Side-chain changes in a nanobody against a bacterial type II haloacid dehalogenase

The binder covers a mostly helical surface of a bacterial type II haloacid dehalogenase, extending onto neighboring loops and a strand. Acidic side chains lie among nonpolar ones across this patch. No binder described here has been made or tested, and all structures and binding effects are computed.

Target sequence: MIKALVFDAYGTLFDVHSVGKECNEIFPNKGDEISQSWRKKQLEYFFLRQLMERYKPFDEITKDALNYACKENGVELSEENEERLMNAYLELELFEEVESVLKELSEKKLVVFSNGSVNMIEPLVEQSSINEYIDEVISADEIKQYKPTPAAYNHALERLDVKREEVLFMSSNPWDITGAKSFGFNTAWINRKELVAEELNIQPDSVYSDLSGIREWK

Starting nanobody sequence: EVQLVESGGGLVQPGGSLRLSCAASGVSFFIKNVGWFRQAPGKGREFVATHRRFLSKVRTNYADSVKGRFTISRDNAGNSVYLQMNSLRAEDTAVYYCLFEGYYPFKSAKSIEYWGQGTQVTVSS

A model of the two together, with the target as the first chain:
């Protein structure tokens, strides 16, 4: 019996598209390229920091990745524009179906679990329309271990006070779904981008095109 | 600039009541906790009460010495915090300081603290 629904944040509940819009306003004709490079390096850098055992919190990694993306594209990043782009991460929009789905499931324990540092993820969720449905926000930064390490998922499990098999974990990120399944959570891959399944021989328990499908777990 | 102004202190007889207020202005950070501490003459600053509001939930904590007598509350906008002090005793005599604790969302994960200037509470016959 599933007792807790655990959600990844970025790309799963919150759409990072608005960050790209801000990039295009600041860097006309290069905003999409910068935004894509920024997200790519953000992910690459937290993997590298974890592998090198040189942990750096996600807010700092996000700034480092932004600086790289700007240099790669030959643009200067002012302190004012850096601050503007970082603030966009606090104002992300929810995907269209998220609020209604979480409201319908609000009798279950609903938890956000993210690699985002506390100073990024807590204000984002607090300022969103879903804050009243979310029972807890858990950051991997609290133990300085990024998903998909087993330690990160164990941190979330310890906070939940349930058995591993009583958790349904949702993420749009295939590396996160693979990690969660490997750890032993039940998993639902929210495959918004219709990506090809990973070739890691670890399959999610369910796949949906958006969050609407998880209503089956009422 | 962040400024915290306490008010409501004064002289009161044992068994009396006071209501302390702390108004914050210039707040540009994410407020995680608000609270009250006190310092009696010749002693260190000691915890009185805290109030945390997150995800539409409120958690309050009190020092054992004030439980059942003091109540912490916060206005809906979150920029003012109050301490209702009932059944006051001589040992409650102290300067009371409000605390706002939090962080700047995108600048640092490190906690920051802002303290008020203090308001004197004197419980004496």
């Amino acid at each position: 019996m599933i007792k807790a629904l655990v959600f990844d944040a970025y790309g799963t509940l919150f759409d990072v598209h608005s960050v790209g819009k801000e990039c295009n306003e600041i860097f006309p004709n290069k905003g999409d390229e910068i935004s894509q490079s920024w997200r790519k390096k953000q992910l690459e850098y937290f993997f590298l920091r974890q592998l090198m055992e040189r942990y750096k919190p996600f807010d700092e990694i996000t700034k480092d990745a932004l600086n790289y993306a700007c240099k790669e594209n030959g643009v200067e990043l002012s302190e004012e524009n850096e601050e503007r782009l970082m603030n966009a991460y606090l104002e992300l929009e929810l995907f269209e179906e998220v609020e209604s789905v979480l409201k319908e499931l609000s009798e279950k324990k609903l938890v956000v679990f993210s690699n985002g540092s506390v100073n990024m993820i807590e204000p984002l969720v607090e300022q969103s329309s879903i804050n009243e449905y979310i029972d807890e926000v858990i950051s991997a930064d609290e133990i300085k271990q990024y998903k998909p390490t087993p330690a990160a998922y164990n941190h979330a499990l310890e906070r939940l006070d349930v058995k591993r098999e009583e958790v349904l974990f949702m993420s749009s990120n295939p590396w996160d779904i693979t990690g969660a399944k490997s750890f032993g959570f039940n998993t639902a891959w929210i495959n918004r981008k219709e990506l090809v399944a990973e070739e890691l021989n670890i399959q999610p328990d369910s796949v949906y095109s958006d969050l609407s499908g998880i209503r089956e777990w009422k | 600039e962040v400024q915290l102004v306490e008010s409501g202190g004064g002289l009161v007889q044992p068994g009396g009541s006071l209501r302390l207020s702390c108004a914050a202005s210039g707040v540009s950070f994410f407020i995680k906790n608000v609270g009250w501490f006190r310092q009696a003459p010749g002693k260190g600053r000691e915890f009185v009460a805290t109030h945390r509001r997150f995800l539409s939930k409120v958690r309050t904590n009190y020092a054992d010495s004030v439980k059942g007598r003091f109540t912490i509350s916060r206005d809906n906008a979150g920029n003012s915090v109050y301490l209702q002090m009932n059944s006051l005793r001589a040992e409650d005599t102290a300067v009371y300081y409000c605390l706002f604790e939090g962080y700047y969302p995108f600048k640092s994960a490190k906690s920051i603290e802002y303290w008020g200037q203090g308001t004197q509470v004197t419980v004496s016959s």

Numbering is sequential along each chain, without an antibody scheme. Of the binder's three loops, CDR1 initially rests F30 against target P123 and E126, CDR2 sets F54 and L55 near target E126 and V137, and CDR3 reaches target L90, N119 and P123. Each variant derives from the parent, the best design so far.

The first variant changes F to K at position 29, S to A at 56, P to L at 105 and F to L at 106. Binder F29 has no stable contact, S56 hydrogen-bonds to target N131, P105 meets target L90, N119 and P123, and F106 meets target K63, M86, N87 and L90. Predicted binding goes up, and this variant becomes the parent. K29 forms a salt bridge with target E91, A56 loses the hydrogen bond, L105 lies against target M86 and L90, and L106 against target K63 and M86. Charge pairing and nonpolar fit may both help, but no change is isolated.

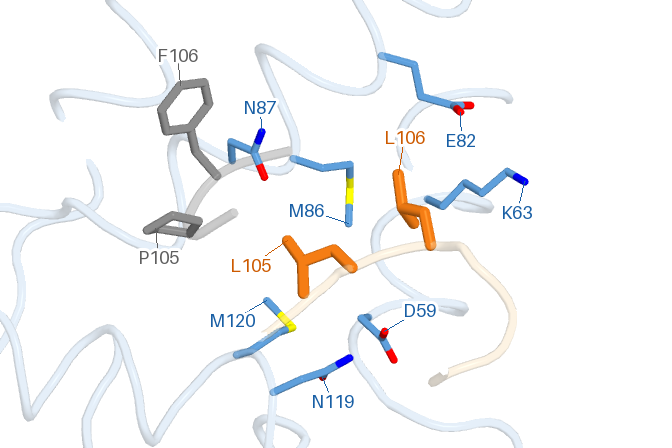
F to L at 106 and P to L at 105 near target K63, M86 and N119, with old side chains in gray overlaid on the new pose, new ones in orange and target residues in blue. These views use one predicted model apiece and draw its polar contacts as dashes; the discussion ignores those that don't recur across predictions.

The next changes are F to Y at position 30, F to K at 54, L to Q at 55 and L to R at 106. In the parent, F30 touches target L90, E91, P123 and Q127, F54 and L55 share target E126 and V137, and L106 meets target K63 and M86. The prediction: binding deteriorates sharply versus the parent. No reliable pose emerges, possibly because three nonpolar contact residues become polar or charged.

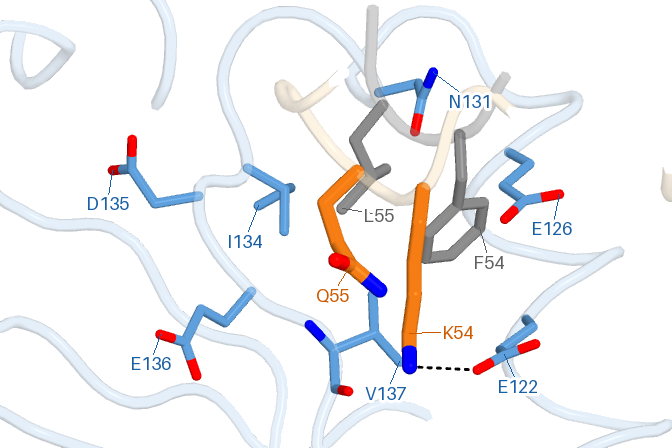
L to Q at 55 and F to K at 54, with target E122, E126 and V137.

Another variant changes K to R at position 29, R to N at 52, L to F at 55 and L to V at 106. Binder K29 and R52 form salt bridges with target E91 and E122, while the leucines contact target I134 and M86, respectively. The computed verdict on binding is strongly unfavorable. The binder cannot be placed with confidence, and a lost charge pair or altered packing could be responsible.

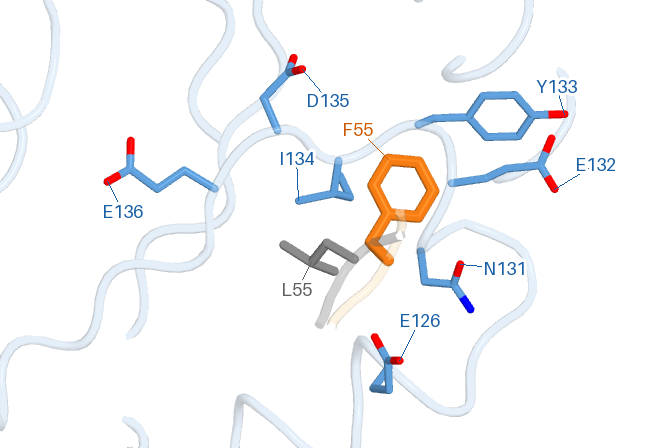
L to F at 55, overlaid on the parent's pose beside target N131, I134 and E136.

K to S at position 29 is combined with L to I at 105, A to G at 109 and I to Y at 112. Of the old residues, only K29 and L105 make steady contacts, with target E91 and with target M86 and L90. The set amounts to a large downgrade in predicted binding. The salt bridge disappears, I105 keeps only target L90, and binder F30 loses that same residue. These losses plausibly add up.

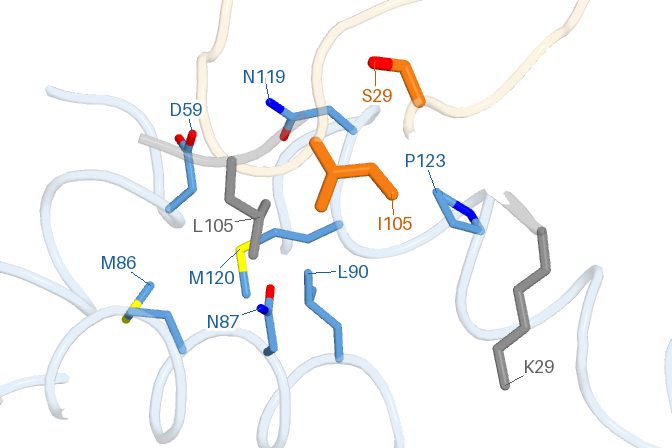
L to I at 105 and K to S at 29, with target M86, L90 and M120.

The following variant changes F to Y at position 54, Y to K at 103, Y to Q at 104 and L to Y at 105. Binder F54 and Y103 share target E122, the Y104 backbone bonds to target N119, and L105 touches target M86 and L90. In summary, the prediction is a major setback. With no dependable pose, contacts cannot identify the cause.

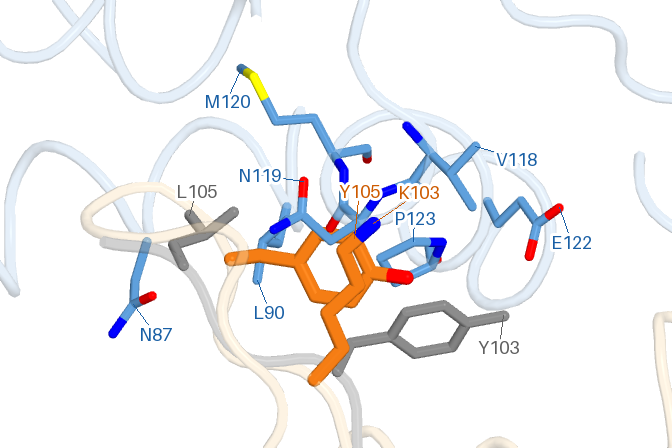
L to Y at 105 and Y to K at 103, overlaid on the parent's pose near target L90, N119 and E122.

Next come K to H at position 29, R to T at 52, F to K at 54 and L to Y at 55. The old residues supply salt bridges to target E91 and E122 and packing around target V137. With these changes, the modelled complex seems far more loosely bound. Its arrangement is uncertain, perhaps because charge pairing and packing are disturbed together.

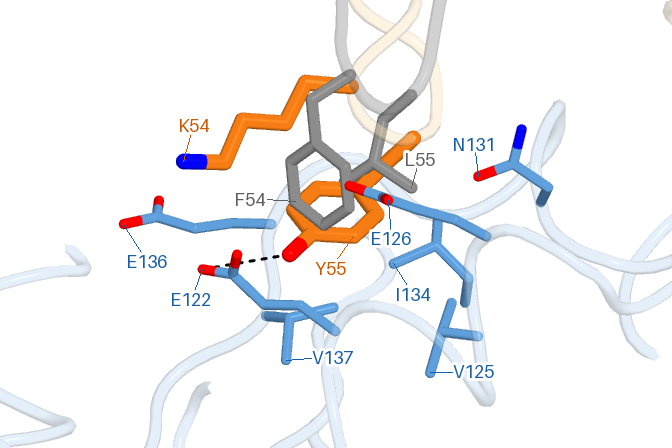
L to Y at 55 and F to K at 54, with target E126, I134 and V137.

A further variant changes R to N at position 53, F to I at 54, Y to V at 103 and L to V at 105. Binder R53 grazes target E126, both aromatic residues lie against target E122, and L105 meets target M86 and L90. Predicted binding falls steeply. No trustworthy pose results, and the smaller, branched side chains may fill this surface poorly.

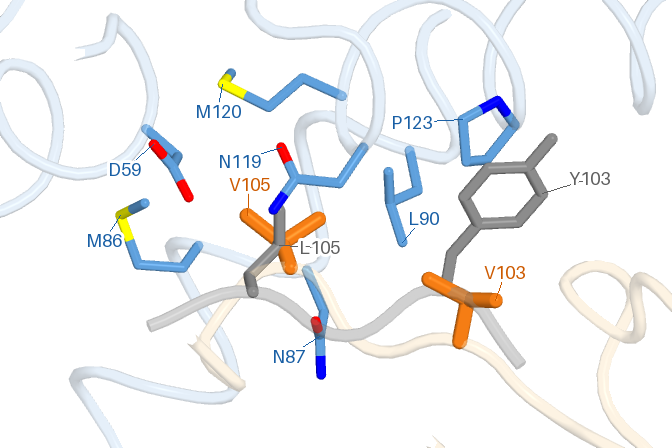
L to V at 105 and Y to V at 103, with target L90, N119 and P123.

Within CDR3, Y to P at position 103 accompanies Y to F at 104 and L to F at 106. The old tyrosines hydrogen-bond to target E122 and N119, and L106 touches target K63 and M86. The computed result: binding deteriorates greatly versus the parent. The pose shifts and both bonds vanish, as does the salt bridge to target E91. F106 spreads over target D59, M86, N87, L90 and N119, which apparently does not compensate.

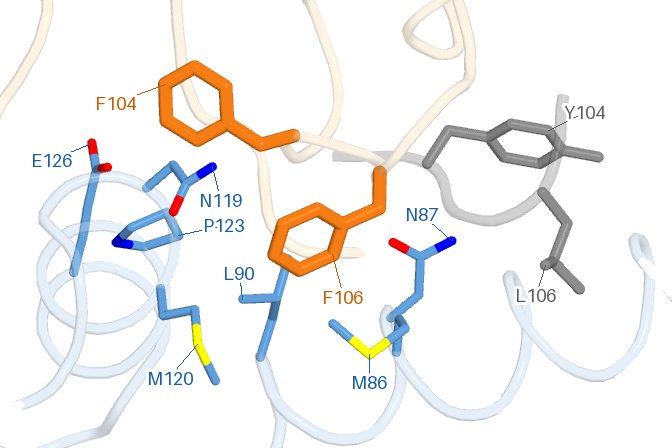
L to F at 106 and Y to F at 104 near target M86, L90 and P123, with the parent overlaid on the new pose.

F to H at position 54 alone replaces a ring that rests on target E122, E126 and V137. The predicted effect on binding is judged strongly unfavorable. The binder has no well-defined placement, suggesting that the smaller, more polar histidine cannot reproduce the packing of phenylalanine.

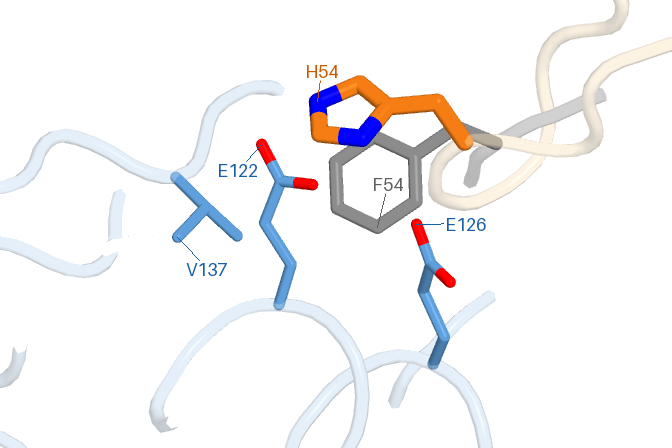
F to H at 54, with target E122, E126 and V137.

K to G at position 110 removes a CDR3 side chain with no lasting target contact. This counts as an upgrade to predicted binding and is carried into the parent. G110 only brushes target N119, but the backbone of binder L106 gains a hydrogen bond to target D59. The benefit is probably indirect, with flexible glycine letting the loop settle.

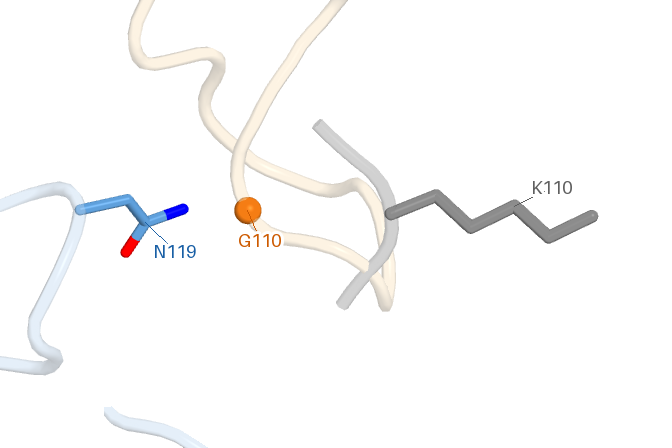
K to G at 110 near target N119, with the earlier binder overlaid on the new pose.

The new parent receives Y to F at position 103, L to G at 105 and G to S at 110. Binder Y103 hydrogen-bonds to target E122, L105 now touches target M86, L90, N119 and M120, and G110 skims target N119. Overall, a large setback is predicted. F103 lacks the bonding hydroxyl, G105 makes little contact, and binder R52 loses its salt bridge to target E122. Any of these could contribute.

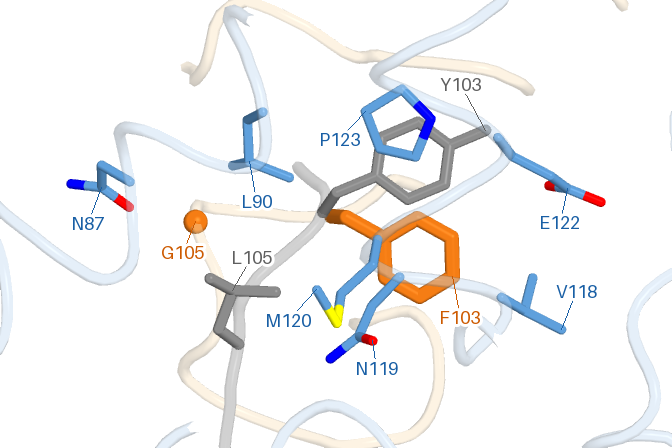
Y to F at 103 and L to G at 105, with target L90, N119 and E122.

F to Y at position 30 adds a hydroxyl to the ring touching target L90, E91, P123 and Q127. The modelled complex seems about as tightly bound, so the parent stays. Y30 hydrogen-bonds to target E91 but leaves target Q127, which may be an even trade.

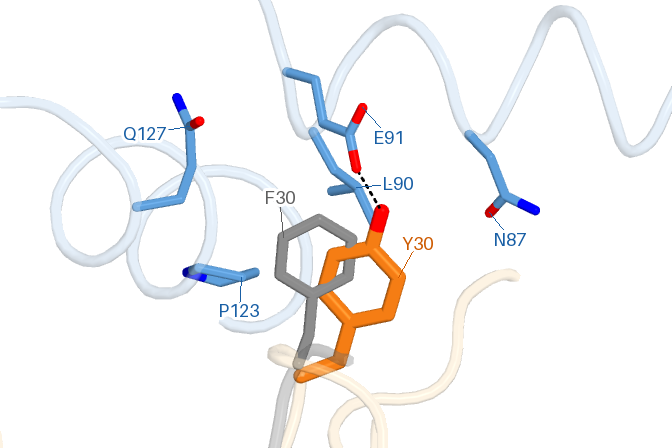
F to Y at 30, with target L90, E91, P123 and Q127.

Another variant changes R to G at position 53, F to I at 54, Y to W at 103 and L to V at 105. Binder R53 lightly contacts target E126, while the other three pack against target V137, P123 and L90, respectively. Expected binding drops sharply. The pose is unresolved, as it was in the earlier variant sharing I54 and V105, so those two changes are suspects.

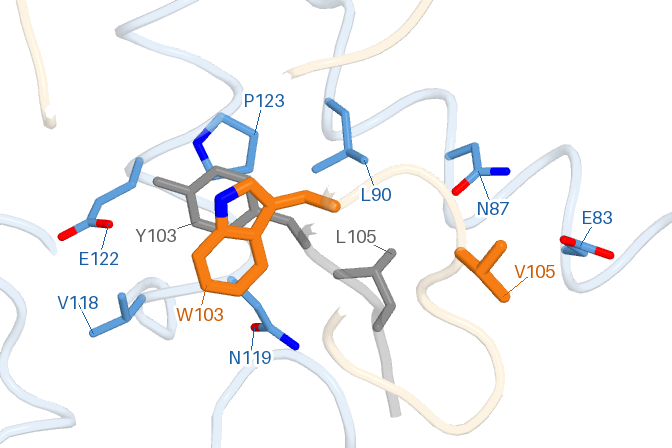
Y to W at 103 and L to V at 105, with target L90, E122 and P123.

F to L at position 30 joins Y to W at 103 and L to M at 105. Both old rings touch target P123, and L105 spans target M86, L90, N119 and M120. The prediction: binding weakens relative to the parent. All three replacements still pack against the target, but the hydrogen bond to target E122 and the salt bridge to target E91 are lost, which may explain the decline.

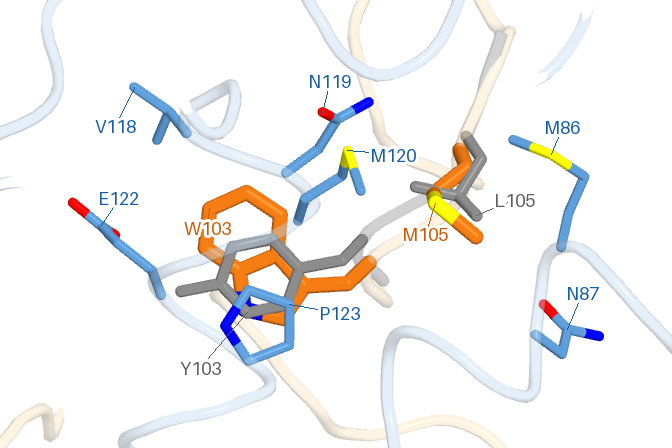
L to M at 105 and Y to W at 103, with target M86, M120 and E122.

F to Y at position 30 returns with Y to V at 104 and A to D at 109. Binder F30 lies by target E91, Y104 bonds to target N119 through its backbone, and A109 has no steady partner. The computed assessment is favorable, and the variant becomes the parent. Y30 bonds to target E91 while retaining target Q127, V104 keeps the backbone bond, and D109 makes no stable contact. Binder K57 also gains a salt bridge to target D135. Since Y30 alone is neutral, the gain probably needs at least one of the other changes.

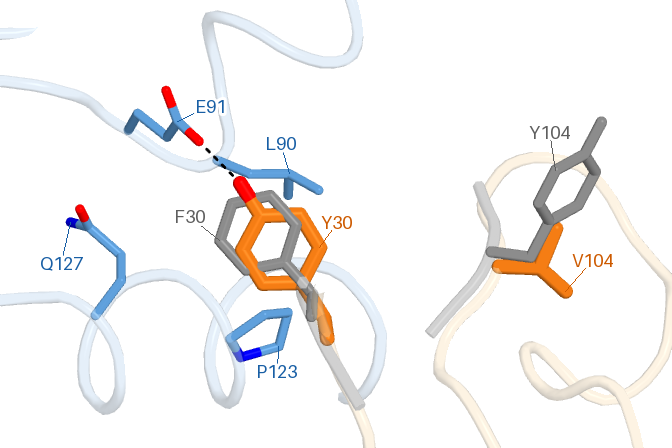
F to Y at 30 and Y to V at 104, with target L90, E91 and Q127.

The next variant changes A to M at position 56, K to T at 57 and L to A at 105. Binder A56 touches target E132, K57 pairs with target D135, and L105 covers the patch around target L90. This represents a severe downgrade in predicted binding. M56 keeps its contact, but T57 and A105 lose theirs, and binder L106 disengages from target D59, E60 and K63. Both loops seem to lose support.

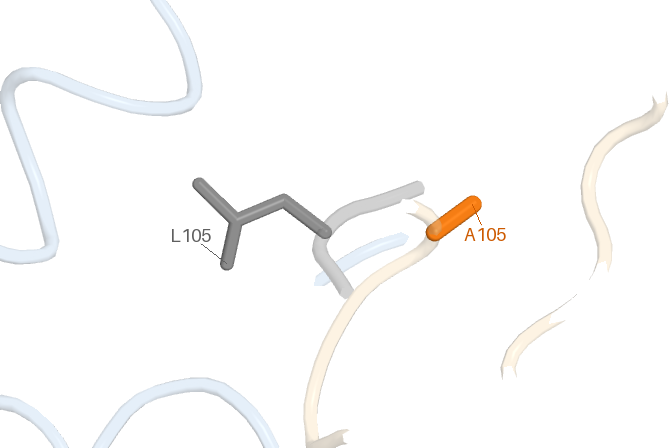
L to A at 105, with the parent overlaid on the new pose and no target residue near enough to draw.

F to Y at position 54, now on its own, alters the ring lying on target E122, E126 and V137. In short, a setback is predicted. Y54 hydrogen-bonds to the backbone of target V137 but packs only against target E122. Binder L55 loses target E126 and N131, and K57 loses its salt bridge. Accommodating the hydroxyl appears to cost more than its bond returns.

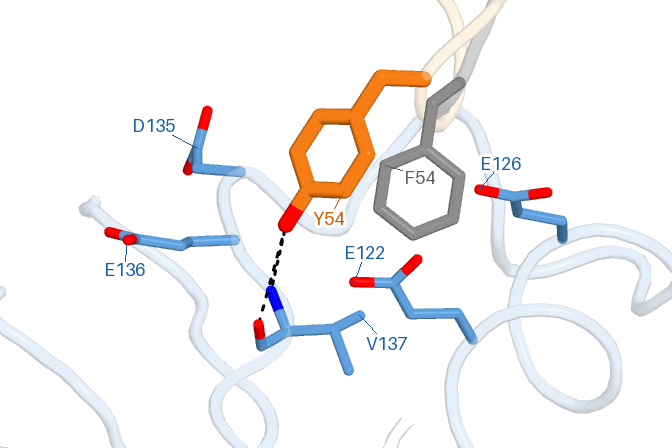
F to Y at 54, with target E122, E126, D135 and V137.

The best design carries K29, Y30, A56, V104, L105, L106, D109 and G110. It is predicted to bind far better than the starting nanobody, with a confidently modelled interface.

Final sequence: EVQLVESGGGLVQPGGSLRLSCAASGVSKYIKNVGWFRQAPGKGREFVATHRRFLAKVRTNYADSVKGRFTISRDNAGNSVYLQMNSLRAEDTAVYYCLFEGYVLLKSDGSIEYWGQGTQVTVSS

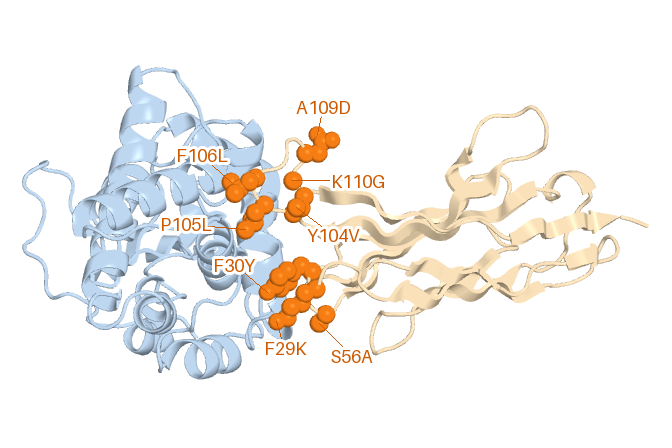
The whole final complex, with the target in pale blue, the binder in pale orange and side chains that differ from the start as orange spheres.

The predictions favor nonpolar packing bordered by positive charges, with binder K29, R52 and K57 pairing with target E91, E122 and D135. In CDR2, the clearest preference is phenylalanine at 54, beside L55 on target I134 and V137. In CDR3, they favor tyrosine at 103 for its bond to target E122 and leucines at 105 and 106 around target M86, although this evidence comes from combined changes. Position 30 accepts phenylalanine or tyrosine, position 104 bonds through its backbone and accepts valine, and glycine is preferred to lysine at 110. The predictions argue against polar rings at 54, and against combinations that shrink L105, replace Y103 or remove the salt bridges.